Side-chain swaps in an antibody Fv against a GIY-YIG nuclease family protein

The target, a GIY-YIG nuclease family protein from Zooshikella ganghwensis: MVKAAIQLNRYTSIKQASVHLLLMKKEPPTQQNWFVYLIDSDAGLYCGITTNVNRRFSEHLSGKGAKFFRRAAPKQIVYVECCANRADASQRENQIKRLTRKQKLQLIANTQ

The starting antibody Fv: VH: EVQLVESGGGLVQPGGSLRLSCAASGYTSSKYSFHWVRQAPGKGLEWVGYNNARYGIQNYNEKFKGRFTISSDKSKNTAYLQMNSLRAEDTAVYYCSRAYFGSYFAYWGQGTLVTVSS VL: DIQMTQSPSSLSASVGDRVTITCRASQAINYQFAWYQQKPGKAPKLLIYSISNLHTGVPSRFSGSGSGTDFTLTISSLQPEDFATYYCQEASLNSSTFGQGTKVEIK

A model of the two together, with the target as the first chain:
């Protein structure tokens, strides 16, 4: 909430008002979150990794993403899993890509 | 914001049956899975299983197979745990939970106590 | 399937102490791993997910590490609100397994 207020008010530096400590938040996070995700489409389930699932979905949707989506547009993110780092996400991506469709649906159903 | 509320716990005799409910509120429309986790008095956490009504998929801890059934009603944002052939060792607090970013249980109800005793 | 053994089963500590809890898996974990905190009479709370990532609202004094079969939860400076039972968890495609718990008590 408070973060959003700062981002929305471009005049904060001008008004300076009573913007409080809640806006000056703690130490930068040490985590670099990596995600493995599945996207549903008429061409099947696509598996990828990214640091920002919403941004990557938008790239896929706009044609700036994977070639897979040239056959059918992405419909929806149907699975997201957080991994400790890029190497773990890449390894997990490979594991998920080897799953059968039935197993991918079980993975999705467990968490979504 | 997101809330899970279990109900239906109580005292039941061995061999009896009981149906627990888990009502979800404040939930985004993109989540359908419900997990059950139990905890016997003074003991640790034990995963029971899940159901996902959107995909028609459920899975159970092998320990409970045949006796416990998890179901859910998408239209009511509600899950159920049907427990049959209850035994004294099924005495526990039963939690419902939802996973986030994988099988990480980020949302929990308050739990409902089931006591199986003659 | 995978068994998760926590050490110690319980410990006593004072406010300000550094506390370390370990979780050992019977096989290497290639999937999901998390830590939970539970206070008496309350539901568990997700503390750390994906080995080392703090869940929203968890203080920075908590940290997690590990790989393979050995995982560690560390509390750098124990606070009064940290007296609780801690559980590790692994999850696979078909199951989820918790450790037996580690109770952290006031000395």

Binder residues are marked HC for the heavy chain or LC for the light chain, and are numbered sequentially along each chain, not by an antibody scheme. Every structure and every effect on binding described here comes from computation, not from experiment.

The site combines the target's C-terminal helix and tail, from Q103 to Q112, with a strand that includes Y79 to C82. In the starting model, the HC loops gather around the end of the helix, while CDR-H3 also reaches the strand. LC L93 rests against the earlier part of the helix, and LC Q32 hydrogen-bonds to target Y79 and E81. Each candidate is built on the best design so far, called the current lead, and is compared with it.

Candidate 1. The swap is HC F101L, in CDR-H3, where the phenylalanine lies against target V80 and C82 and shares a backbone hydrogen bond with C82. Should this swap be adopted, the target is predicted to be held more tightly. The leucine preserves those interactions and also reaches target F35. A smaller, branched side chain may fit this hydrophobic patch better than a flat ring. The candidate becomes the current lead.

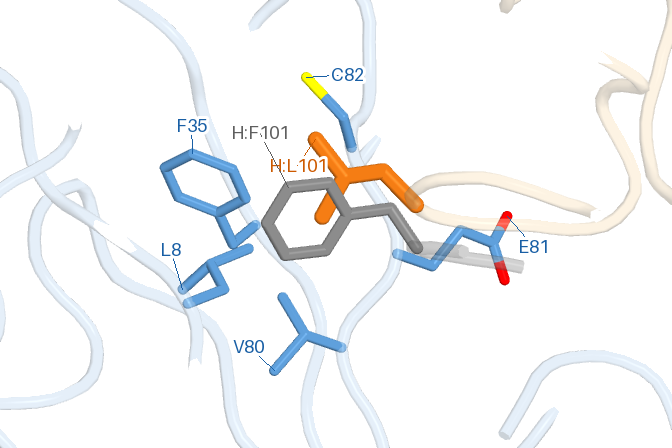
HC F101L, with the old side chain in gray, the new one in orange, and target L8, F35, V80, E81 and C82 in blue. Only one of the repeated predictions is pictured each time, with dashes for its possible hydrogen bonds; the text follows the consensus of the predictions, so the two can differ.

Candidate 2. HC Y104L replaces a CDR-H3 tyrosine that only grazes target E81 and C82. In the model, this swap favors binding to the target. The leucine settles against target T111, and the binder shifts its position. HC K31 moves its hydrogen bond from the backbone of target T111 to that of I77 and leaves Q112. HC Y32 trades a backbone hydrogen bond with target Q112 for packing, and HC H35 gains close contact with target N110. The benefit may come from the leucine's own contact, the new seating, or both. The swap is carried forward.

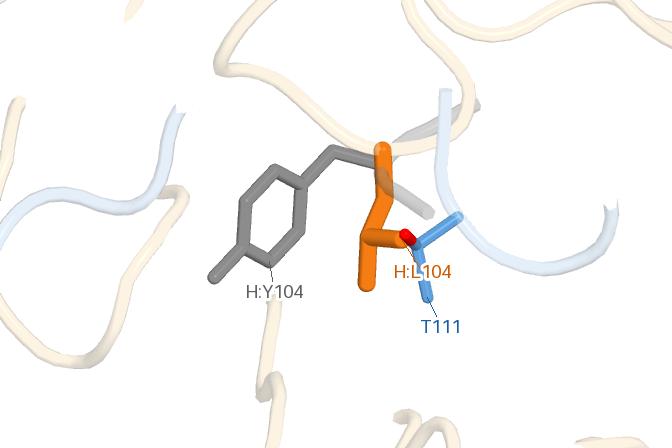
HC Y104L beside target T111, with the old binder laid onto the new pose.

Candidate 3. HC R54Y changes a CDR-H2 arginine that forms a salt bridge with target D40 and a hydrogen bond with Q76. The modelled complex is likely no different in tightness from that of the current lead. The tyrosine keeps a hydrogen bond to target Q76 in a shifted pose, but the salt bridge is gone. This suggests that the charge pair contributes little overall, or that the shift compensates for it. The current lead keeps its arginine.

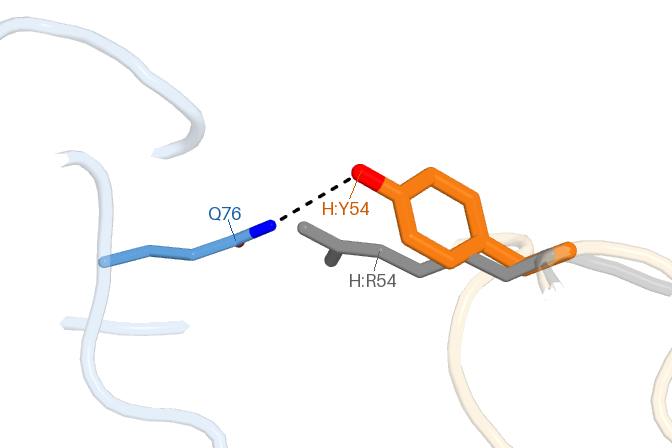
HC R54Y beside target Q76, with the old binder laid onto the new pose.

Candidate 4. HC Y50F removes the hydroxyl from a CDR-H2 tyrosine that rests on target A109 and N110. This variant's affinity is estimated to be lower than that of the current lead. The phenylalanine touches the same residues, although the pose moves, so the contacts do not explain the loss. The hydroxyl may help to position the ring at the polar end of the helix. The tyrosine stays.

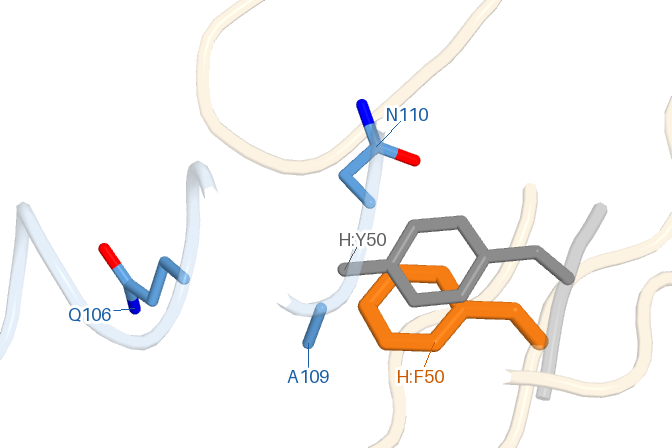
HC Y50F with target Q106, A109 and N110.

Candidate 5. HC R54S + HC A99L alters both the arginine that bonds to target D40 and Q76 and a CDR-H3 alanine lying against target Q112. Should the pair be adopted, the target is expected to be held far more weakly. The serine makes no lasting contact, while the leucine touches target T111 and Q112. The binder shifts, and HC K31 loses its hydrogen bond to the backbone of target I77. Since candidate 3 tolerates losing the salt bridge, crowding by the leucine is a plausible cause. However, serine also gives up the bond to target Q76, so neither swap can be blamed alone. Both are dropped.

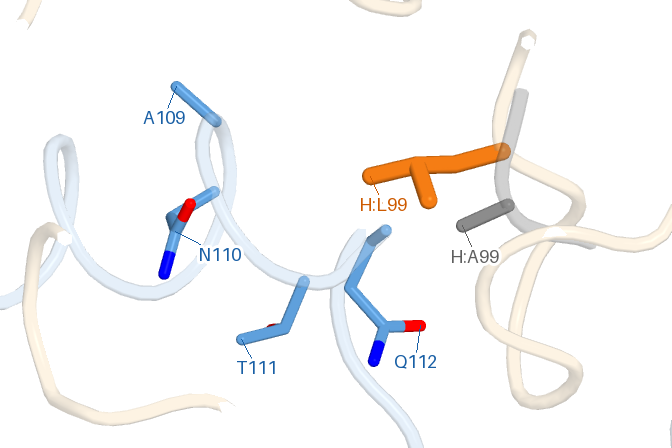
HC A99L with target A109, N110, T111 and Q112.

Candidate 6. LC N30S + LC N53R replaces two asparagines. The first, in CDR-L1, hydrogen-bonds through its backbone to target R92, and the second, in CDR-L2, leans on target C82. Together, the swaps are predicted to favor binding. The serine only brushes target E81 and R92, the arginine hydrogen-bonds to target N33, and HC K31 loses its bond to target I77. The long arginine side chain may help by reaching a new polar partner, but its effect cannot be separated from the serine's. Both swaps enter the current lead.

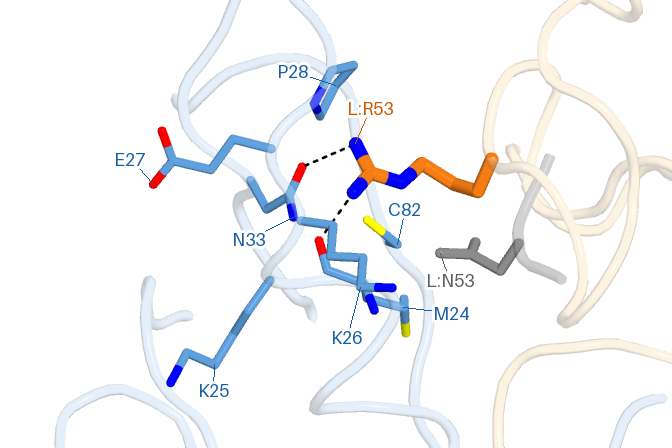
LC N53R with target M24 to P28, N33 and C82.

Candidate 7. HC Y50I puts a branched aliphatic side chain in place of the ring that covers target A109 and N110. The modelled complex is likely much looser than with the current lead. The isoleucine retains target A109 but loses N110, and the pose changes. HC H35 also comes away from target N110, HC L101 leaves target V80, and HC G102 loses a backbone hydrogen bond to target Q112, although LC S30 gains one to target R92. Read alongside candidate 4, this suggests that both the ring and the hydroxyl of the tyrosine help to seat the helix. The swap is set aside.

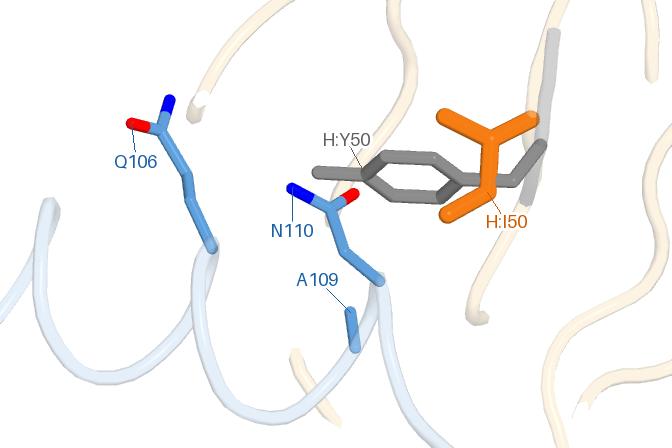
HC Y50I with target Q106, A109 and N110.

Candidate 8. HC R54Y + HC Y107F changes the arginine paired with target D40 and Q76, along with a CDR-H3 tyrosine that has no stable contact with the target. The variant's affinity is estimated to be close to that of the current lead. HC Y54 only skims target D40 and Q76, and HC F107 remains out of contact. The pose shifts, and HC K31 regains its bond to target I77. As in candidate 3, the salt bridge appears dispensable when tyrosine takes the arginine's place. Neither swap is kept.

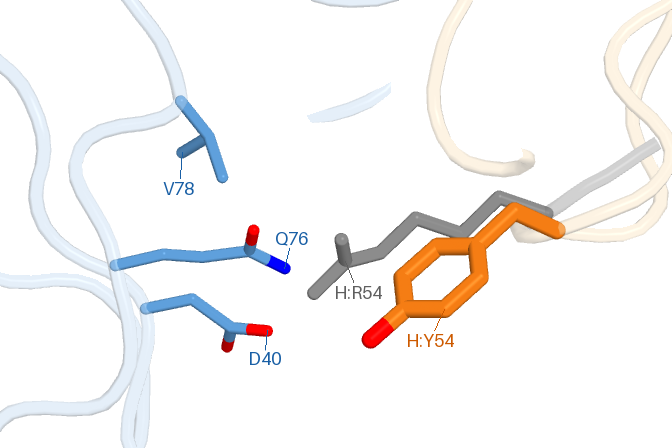
HC R54Y with target D40, Q76 and V78.

Candidate 9. HC T28I replaces a CDR-H1 threonine that makes no consistent contact with the target. Should it be adopted, the target is predicted to be held about equally tightly. The isoleucine finds no partner either, so its extra hydrophobic surface probably has nothing to bury against. The current lead is unchanged.

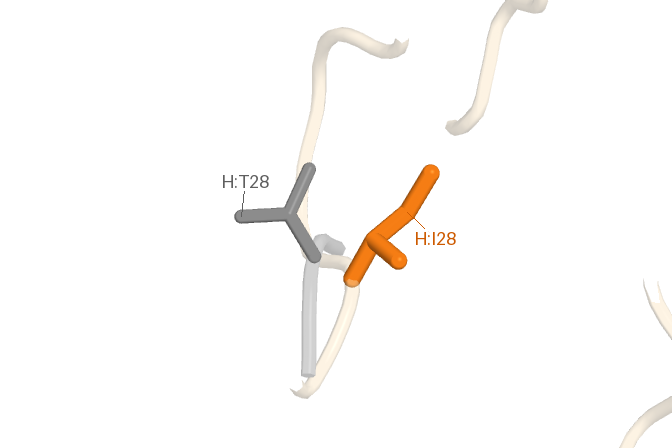
HC T28I, with no target residue close enough to be drawn.

Candidate 10. HC R54L + LC S30R replaces the arginine bonded to target D40 and Q76 and the serine that lightly touches target E81 and R92. The combination is computed to disfavor binding. The leucine just grazes target Q76 and V78, and the new arginine bonds to target R92 through its backbone. HC K31, S33 and Y55 gain hydrogen bonds, but HC I57 leaves target Q106, and LC Y31 loses both its packing and its backbone bond with target E81. The cost could come from lost polar contacts at HC 54, or from a bulky positive side chain near target R92 disturbing CDR-L1. The pair is discarded.

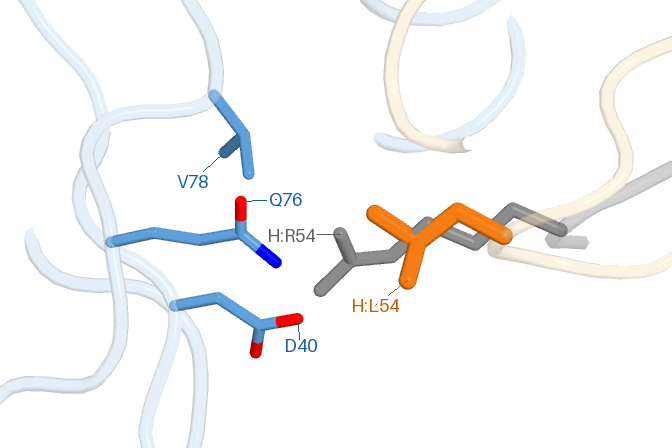
HC R54L with target D40, Q76 and V78.

Candidate 11. HC Y100H changes a CDR-H3 tyrosine that has no lasting hold on the target. The predicted complex is likely about as tight as with the current lead. The histidine likewise makes no stable contact, while HC K31 recovers its bond to target I77. That bond comes and goes without tracking the outcomes, so it seems a poor guide to predicted affinity. The tyrosine is retained.

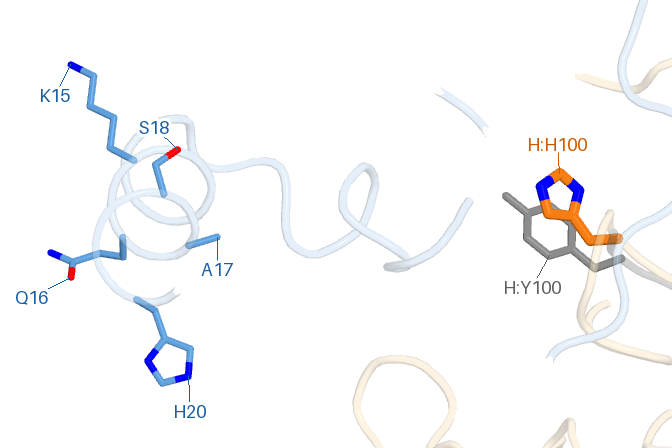
HC Y100H with target K15, Q16, A17, S18 and H20.

Candidate 12. LC L93F enlarges a CDR-L3 side chain that sits against target Q103, Q106 and L107. The variant's estimated affinity is close to that of the current lead. The phenylalanine maintains these contacts and extends to target L99. This face of the helix seems to accept either hydrophobic side chain, with no clear reward for the wider reach. The leucine stays.

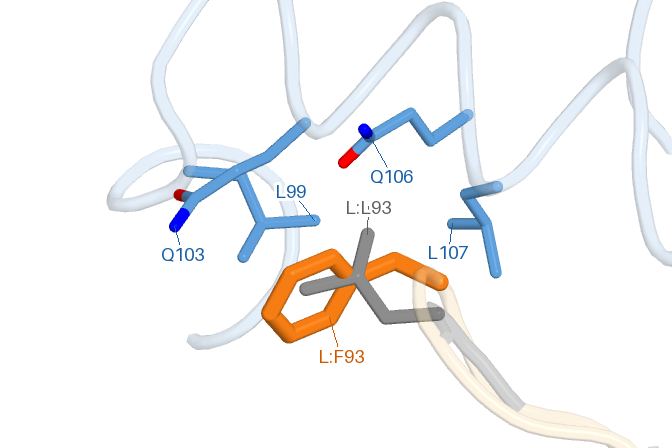
LC L93F with target L99, Q103, Q106 and L107.

Candidate 13. LC S50K puts lysine in place of a small CDR-L2 serine that nestles against target C82. Should this swap be adopted, the target is expected to be held far more weakly. The model cannot place the complex reliably, so there are no new contacts to interpret. One possibility is that a long, charged side chain has no room so near the strand. The swap is not kept.

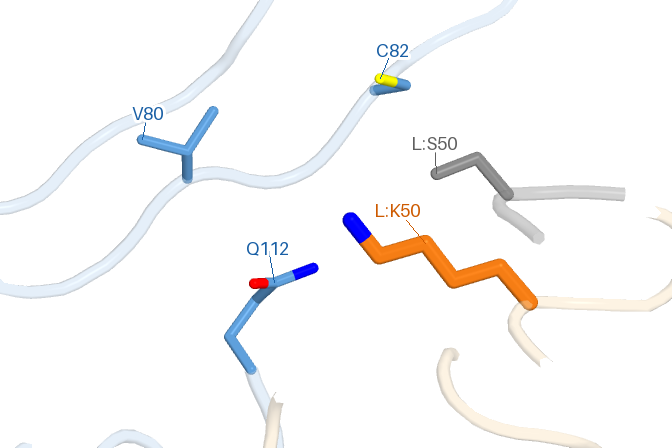
LC S50K with target V80, C82 and Q112.

Candidate 14. LC S30T adds a methyl group to the CDR-L1 serine that brushes target E81 and R92. In the model, this swap strongly disfavors binding. The threonine makes only glancing contact with target R92 and Q95, yet the pose shifts. HC Y32 and H35 exchange packing for hydrogen bonds to the target backbone, and HC N52 gains a bond to the backbone of target A109 as HC S33 loses one. The local contacts do not account for so large a loss, though threonine's branching next to the backbone might alter the loop's shape. The serine remains.

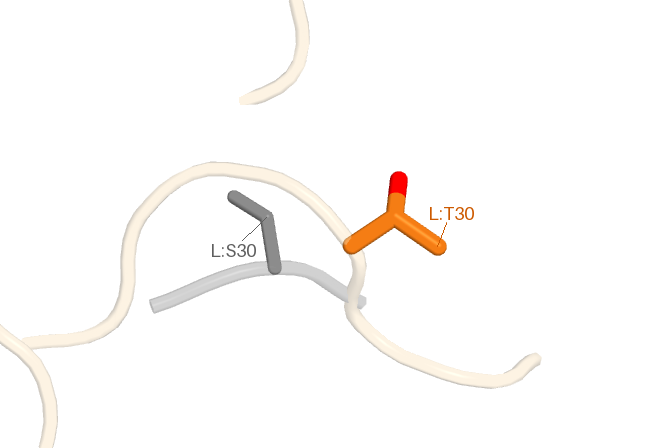
LC S30T, with the old binder laid onto the new pose and no target residue close enough to be drawn.

Candidate 15. HC S29Y introduces a large ring at a CDR-H1 position where serine makes no stable contact with the target. The modelled complex is likely no tighter or looser than with the current lead. The tyrosine also fails to engage, which suggests that this position lies outside the working interface. The swap is left out.

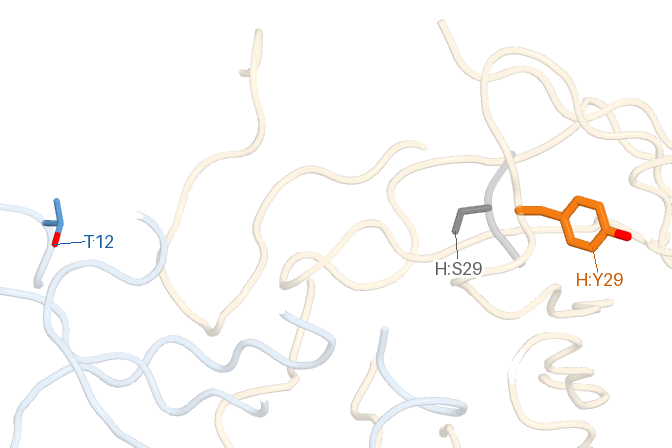
HC S29Y with target T12.

The best design overall is candidate 6, which carries HC F101L + HC Y104L + LC N30S + LC N53R. It is predicted to bind far better than the starting Fv, and its interface is modelled with confidence.

Its sequence: VH: EVQLVESGGGLVQPGGSLRLSCAASGYTSSKYSFHWVRQAPGKGLEWVGYNNARYGIQNYNEKFKGRFTISSDKSKNTAYLQMNSLRAEDTAVYYCSRAYLGSLFAYWGQGTLVTVSS VL: DIQMTQSPSSLSASVGDRVTITCRASQAISYQFAWYQQKPGKAPKLLIYSISRLHTGVPSRFSGSGSGTDFTLTISSLQPEDFATYYCQEASLNSSTFGQGTKVEIK

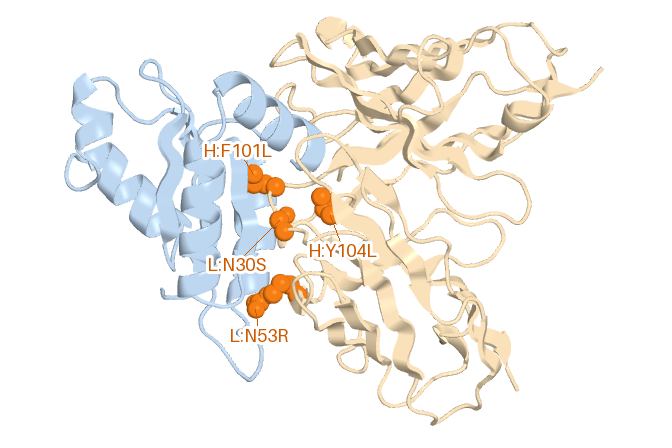
The whole final complex, with the target in pale blue, the binder in pale orange, and the side chains that differ from the start as orange spheres.

Against this target, the predictions favor a binder that grips both the strand and the end of the C-terminal helix. In CDR-H3, they prefer leucine to the original aromatics at HC 101, which ends up against target I77, Y79 and V80, and at HC 104, against target T111. At HC 50, over target A109 and N110, tyrosine outperforms phenylalanine and especially isoleucine. HC Y55, HC I57 and LC L93 cover more of the helix with hydrophobic surface, and phenylalanine serves about as well at LC 93. LC Y31 and Q32 supply hydrogen bonds and packing around the strand, although no candidate tests them.

At the polar edge, the predictions favor serine at LC 30 together with arginine at LC 53, and accept arginine or tyrosine at HC 54. They argue strongly against lysine at LC 50 and threonine at LC 30, where the smaller serine fares much better. They also disfavor HC R54S + HC A99L and HC R54L + LC S30R, each judged only as a pair. The swaps tried at HC 28, 29 and 100, which do not engage the target, offer no predicted gain.